The target is a YtkA-like domain-containing protein from an unclassified Bdellovibrio.

Target sequence: MKALIVAASLLLSFSAFAGTSPKAGDKSAVVCATDDAQTCVQLQFLADVNSSSESSFIVNIATANNAEIYNLKVDLWMKMGSHGHGSAPVEIENTSANVAKITNAWFVMSGPWLIRVDFDLNGQHQHLEIPVYVAQ

Starting minibinder sequence: QAREEWEAIIANAPPERQEYLRDAAEALAYYADDPELREGVRRVYTRRGFLTPEQFERMFALLVEERERQAQ

Modelled complex:
Amino acid sequence: MKALIVAASLLLSFSAFAGTSPKAGDKSAVVCATDDAQTCVQLQFLADVNSSSESSFIVNIATANNAEIYNLKVDLWMKMGSHGHGSAPVEIENTSANVAKITNAWFVMSGPWLIRVDFDLNGQHQHLEIPVYVAQ
Amino acid sequence: QAREEWEAIIANAPPERQEYLRDAAEALAYYADDPELREGVRRVYTRRGFLTPEQFERMFALLVEERERQAQ
Repeated sequence: MKALIVAASLLLSFSAFAGTSPKAGDKSAVVCATDDAQTCVQLQFLADVNSSSESSFIVNIATANNAEIYNLKVDLWMKMGSHGHGSAPVEIENTSANVAKITNAWFVMSGPWLIRVDFDLNGQHQHLEIPVYVAQ
Repeated sequence: QAREEWEAIIANAPPERQEYLRDAAEALAYYADDPELREGVRRVYTRRGFLTPEQFERMFALLVEERERQAQ
């Protein structure tokens, strides 16, 4: 007899708890475009994410029928009230059309940041934001 | 007066750096009381060669001066 189907809600709770600040090897949440549910981005962190040392990560972009993206841009953004600020530019090294290694990622302070991912796909610009909490 | 001077520091930088320097100056102007932001901007932007340490200190002093003037 199935006691209850409460286990699904616990999995979501553990995800949120475990993701307070990424460690090397961790994967981000998957973020998909609102106008194209088959276009999705997920990060895999290669270094711990903190404000005192360089971070690095892999950007993986899934697309319908493995369509290739173009003009990939990645930046770090922190929203602060009605304003925000970025950080120094990252370095981008594509390993394939839809996979890139990001290095030289420096978060200037701890707190909630967005990793913003922009690219062109099928003649349309896509903008996706992956939330990440940056440890001190 | 102080604003004109720090904008000159930005304007004298290579064009490819100016947007990042302007973003950093704006952040420092709004959050000058946050020592973590100040230290992070100083560390990252001087390490990346966008500012000399002397240019950073001058820019920050001007931003603080402008903020104190506006508080009067």

Every structure and ranking here comes from computation, and no affinity was measured.

The first variant carried E36N, in the binder's helix 3. E36 lay against the target's M109 and S110 and hydrogen-bonded to both the backbone and side chain of S110. The variant ranked far worse than the starting design and could not be placed reliably on the target. Asparagine is shorter than glutamate and uncharged, so it probably could not reproduce the bonds to that loop.

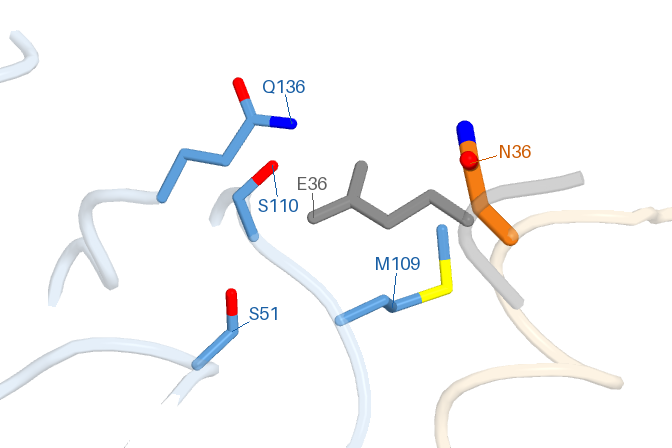
E36N beside the target's S51, M109, S110 and Q136, with the old side chain in gray, the new one in orange and target residues in blue. Only one of the repeated predictions is pictured each time, with dashes for its possible hydrogen bonds; the text follows the consensus of the predictions, so the two can differ.

Y20L changed a helix 2 tyrosine that rested on P89, in a target loop. This swap ranked worse than the start, and the model was unsure where the binder sat. Aromatic faces stack well against proline rings, a fit that branched leucine may have been unable to match despite being hydrophobic.

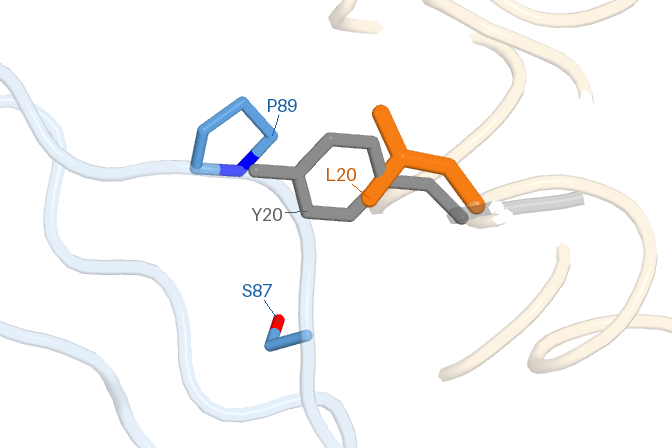
Y20L, laid onto the earlier design's pose, with the target's S87 and P89.

E36K put a lysine in place of the glutamate bonded to the target's S110. The result ranked far worse than the start, with no dependable binding arrangement. Lysine has ample reach, but it donates hydrogen bonds where glutamate accepts them, which likely made it a poor partner for the serine's backbone NH.

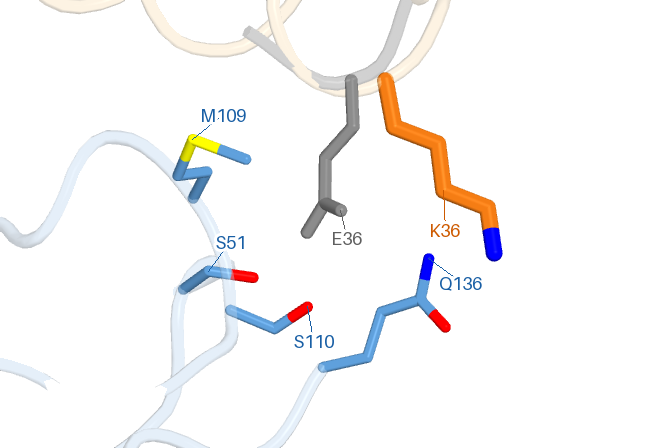
E36K, superimposed on the earlier design's pose, with the target's S51, M109, S110 and Q136.

Y30S replaced a helix 2 tyrosine that both leaned on and hydrogen-bonded to H83, in a target strand. It ranked worse, leaving the starting design as the running best. The position of the binder became uncertain. Serine retains a hydroxyl, but it is probably too short to reach the histidine and has no ring to lay against it.

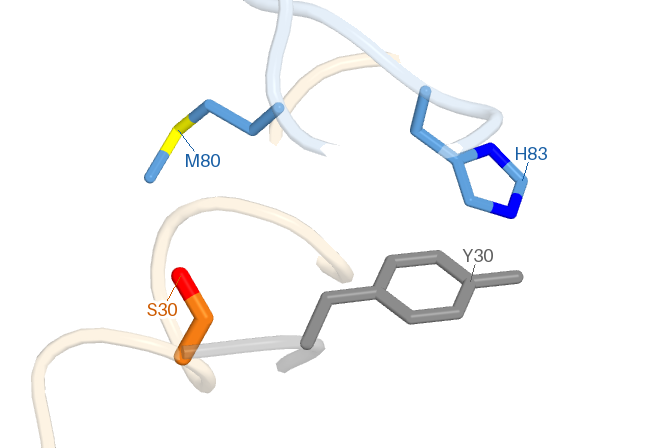
Y30S, laid onto the earlier design's pose, with the target's M80 and H83.

Y30W exchanged the same tyrosine, the partner of the target's H83, for tryptophan. This variant ranked better and became the running best. W30 stayed against H83, though without the hydrogen bond in this model. Elsewhere, the binder's Y45 gained contact with the target's S87 and hydrogen bonds to the backbone of S87 and A88. Taken with the serine result, this suggested that H83 favored a broad aromatic face, and the larger ring may also have adjusted how the binder sat.

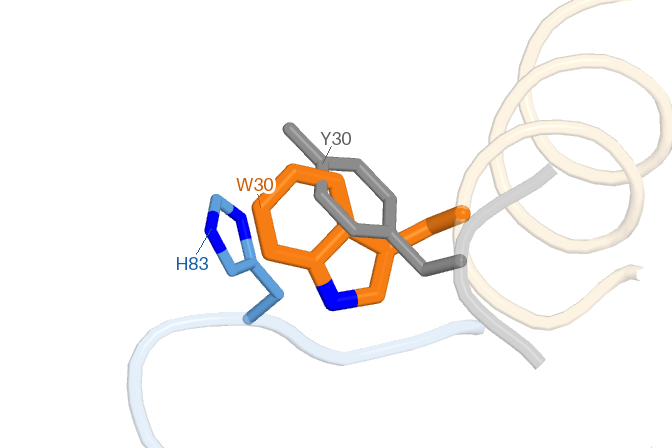
Y30W with the target's H83.

With W30 in place, E36R was tried at the glutamate that still touched the target's M109 and bonded to S110. The variant ranked far worse than the running best, and its placement was unreliable. Arginine, like lysine, is a positively charged donor. Since neutral asparagine had also fared badly, the site seemed to need a carboxylate with glutamate's reach, and merely avoiding positive charge was not enough.

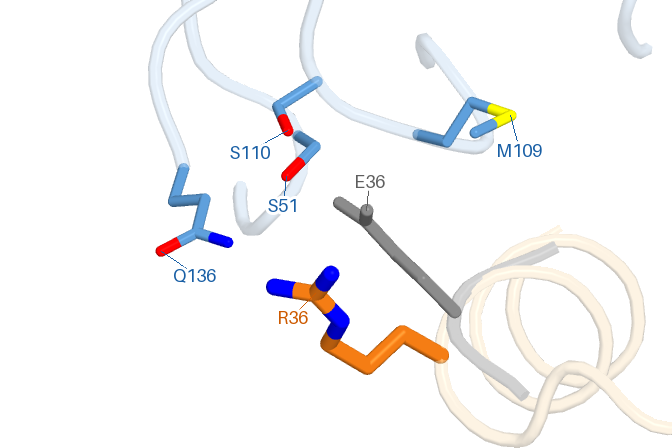
E36R, overlaid on the earlier design's pose, with the target's S51, M109, S110 and Q136.

A27I enlarged a helix 2 alanine that sat against H85, in a target strand. The ranking was far worse, and no trustworthy complex emerged. An alanine contact implies that the helix runs close to the target, so the bulkier, beta-branched isoleucine probably crowded the histidine.

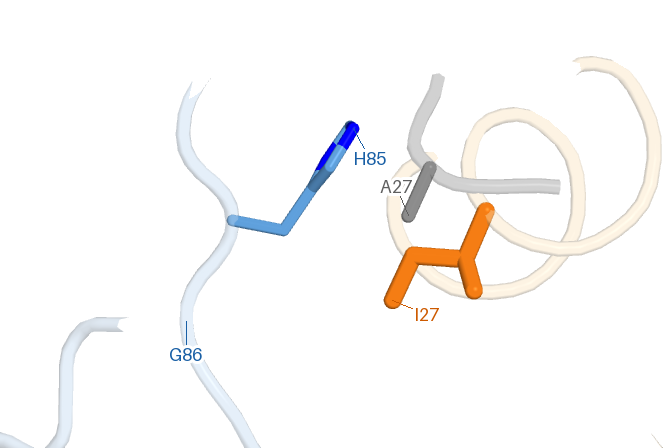
A27I with the target's H85 and G86.

F50L altered a phenylalanine in the loop after the binder's helix 3 which, like Y20, lay on the target's P89. It ranked far worse than the running best, and the model could not settle on a placement. Here too leucine had replaced a ring beside that proline, suggesting that a flat aromatic surface mattered beyond hydrophobicity alone.

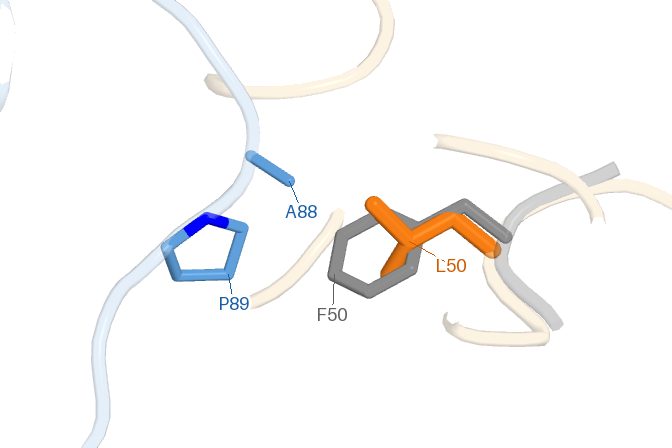
F50L with the target's A88 and P89.

A32P fell in the loop between the binder's helices 2 and 3, where the alanine made no consistent contact with the target. The variant ranked better and was carried forward as the running best, together with W30. The proline also stayed clear of the target, so contacts did not explain the gain. It may have stiffened the loop next to the binder's Y31, which lay against the target's M80 and bonded to its backbone.

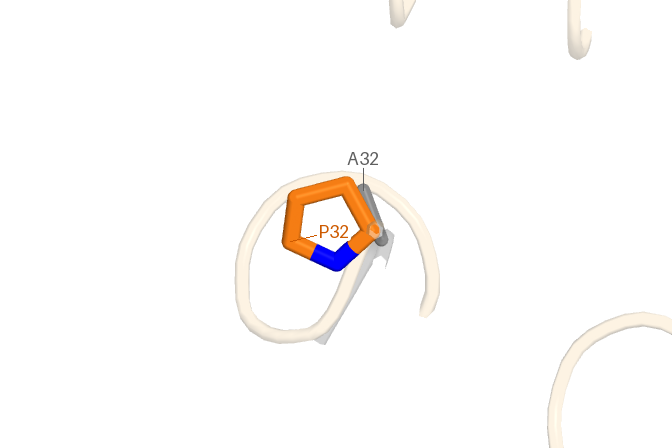
A32P, with no target residue near enough to be drawn.

F50N put a small polar amide in place of the binder ring that covered the target's P89. This ranked far worse than the running best and left the binding arrangement in doubt. Asparagine offers little nonpolar surface to a proline. What it shared with leucine was the loss of the aromatic ring, the likeliest cause of both results.

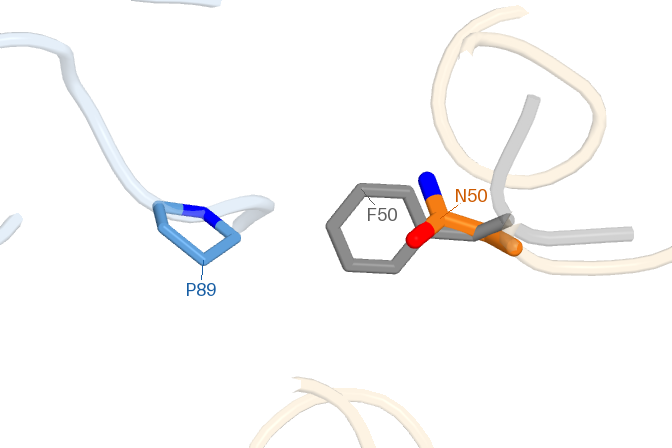
F50N with the target's P89.

R69E reversed a charge near the end of the binder's helix 4, at an arginine with no lasting target contact. It ranked better, and the running best now held W30, P32 and E69. The glutamate formed no persistent contact either, so the interface offered no direct explanation. A change in overall charge or in interactions within the helix was possible but untested.

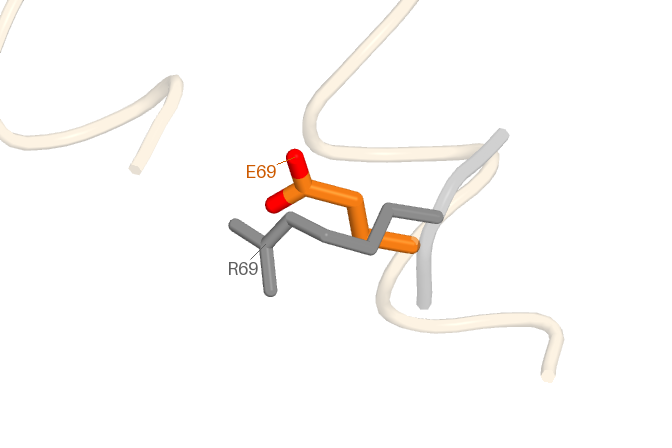
R69E, with no target residue within drawing distance.

L37F swapped a helix 3 leucine that nestled against the target's H85 and M109. The variant came out ranked far worse, with no reliable position on the target. Phenylalanine is also hydrophobic, but its wider, more rigid side chain probably did not fit the space between those residues.

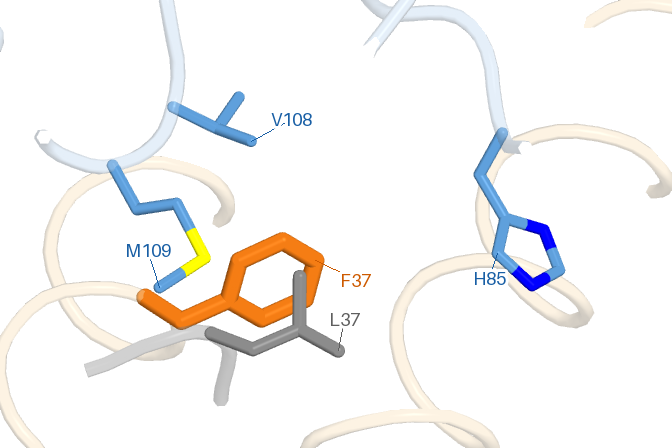
L37F with the target's H85, V108 and M109.

Y45F removed the hydroxyl from a helix 3 tyrosine that lay along the target's S87 and A88 and hydrogen-bonded to their backbone. That swap ranked far worse than the running best. F45 still touched both residues, but the hydrogen bonds were gone. The binder's D23 also lost contact with the target's H85, and W30 lost a hydrogen bond to H83 that was present in the running best. Because only the hydroxyl differed, its bonds probably anchored the loop and helped align the neighboring contacts.

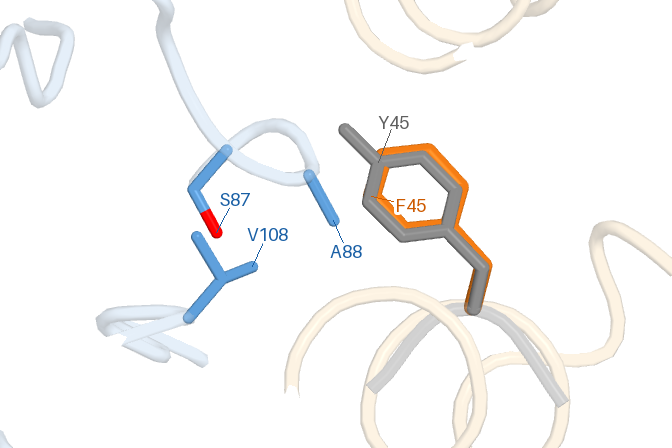
Y45F with the target's S87, A88 and V108.

G40F added a large ring at a helix 3 glycine that only grazed the target's V108. It ranked far worse, and the complex could not be modelled with confidence. The sparse contact apparently did not mean there was a pocket to fill. More likely, the absence of a side chain let the helix approach the target closely, and phenylalanine obstructed it.

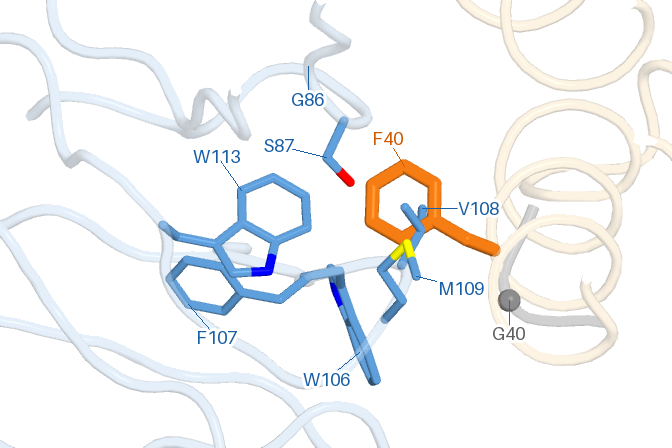
G40F, laid onto the earlier design's pose, with the target's G86, S87, W106, F107, V108, M109 and W113.

Y20N returned to the helix 2 tyrosine, which in the running best rested on the target's A88 as well as P89. The variant ranked far worse. N20 kept some contact with P89 and formed a hydrogen bond to the backbone of S87, but it no longer touched A88. The binder's D23 lost both its contact with the target's H85 and its bond to the G86 backbone. The new bond evidently did not compensate, and together with Y20L this pointed to a need for the large ring.

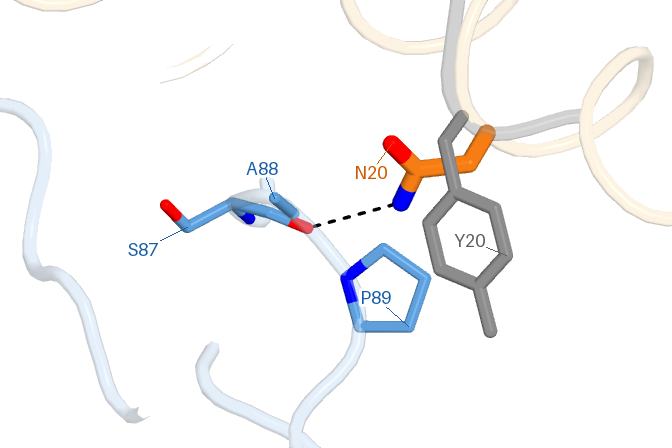
Y20N with the target's S87, A88 and P89.

R47E reversed the charge of a helix 3 arginine that lay against W106, in a target loop. It ranked far worse, so the running best was unchanged. E47 had no sustained contact with the target, and the hydrogen bonds from the binder's W30 to H83 and from Y45 to the S87 backbone disappeared. Arginine's long chain and flat cationic tip suit a tryptophan face, whereas a shorter, negative glutamate likely could not hold that contact.

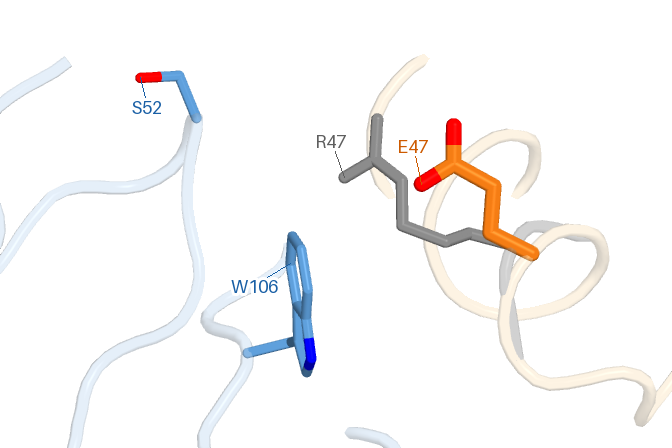
R47E with the target's S52 and W106.

The best design overall carried Y30W/A32P/R69E. It ranked far better than the start, and its interface was predicted with confidence.

Final sequence: QAREEWEAIIANAPPERQEYLRDAAEALAWYPDDPELREGVRRVYTRRGFLTPEQFERMFALLVEEREEQAQ

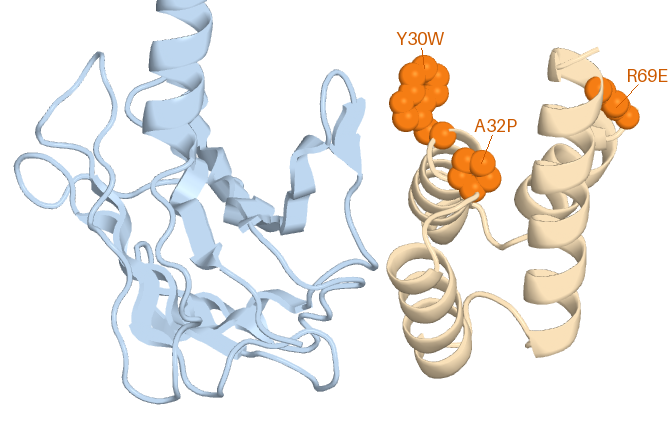
The whole final complex, with the target in pale blue, the binder in pale orange and the side chains that differ from the start as orange spheres.

The predictions favored a binder that followed the target from M80 to P89 and also covered the loop from W106 to S110. They called for aromatic rings at binder positions 20 and 50 against the target's P89, and a large ring at 30 against H83, where tryptophan outranked tyrosine. The key polar contacts were the hydroxyl of the binder's Y45, bonded to the backbone of S87 and A88, and the carboxylate of E36, bonded to S110. Arginine at 47 was preferred to glutamate against the target's W106.

Other binder residues contributed contacts but were never varied, so their preferences remained open. D23, Y31, R43 and R48 bonded to the target backbone at G86, M80, S51 and P89, respectively, while V41 and V44 met V108.

The predictions argued against adding bulk at the binder's A27, L37 and G40, where the helices seemed to fit closely. They also disfavored stripping the interface rings, dropping the Y45 hydroxyl and reversing the charge at 36 or 47. Proline at 32 and glutamate at 69 were favored without steady contact with the target, while tryptophan at 30 was the only swap at the interface that ranked better.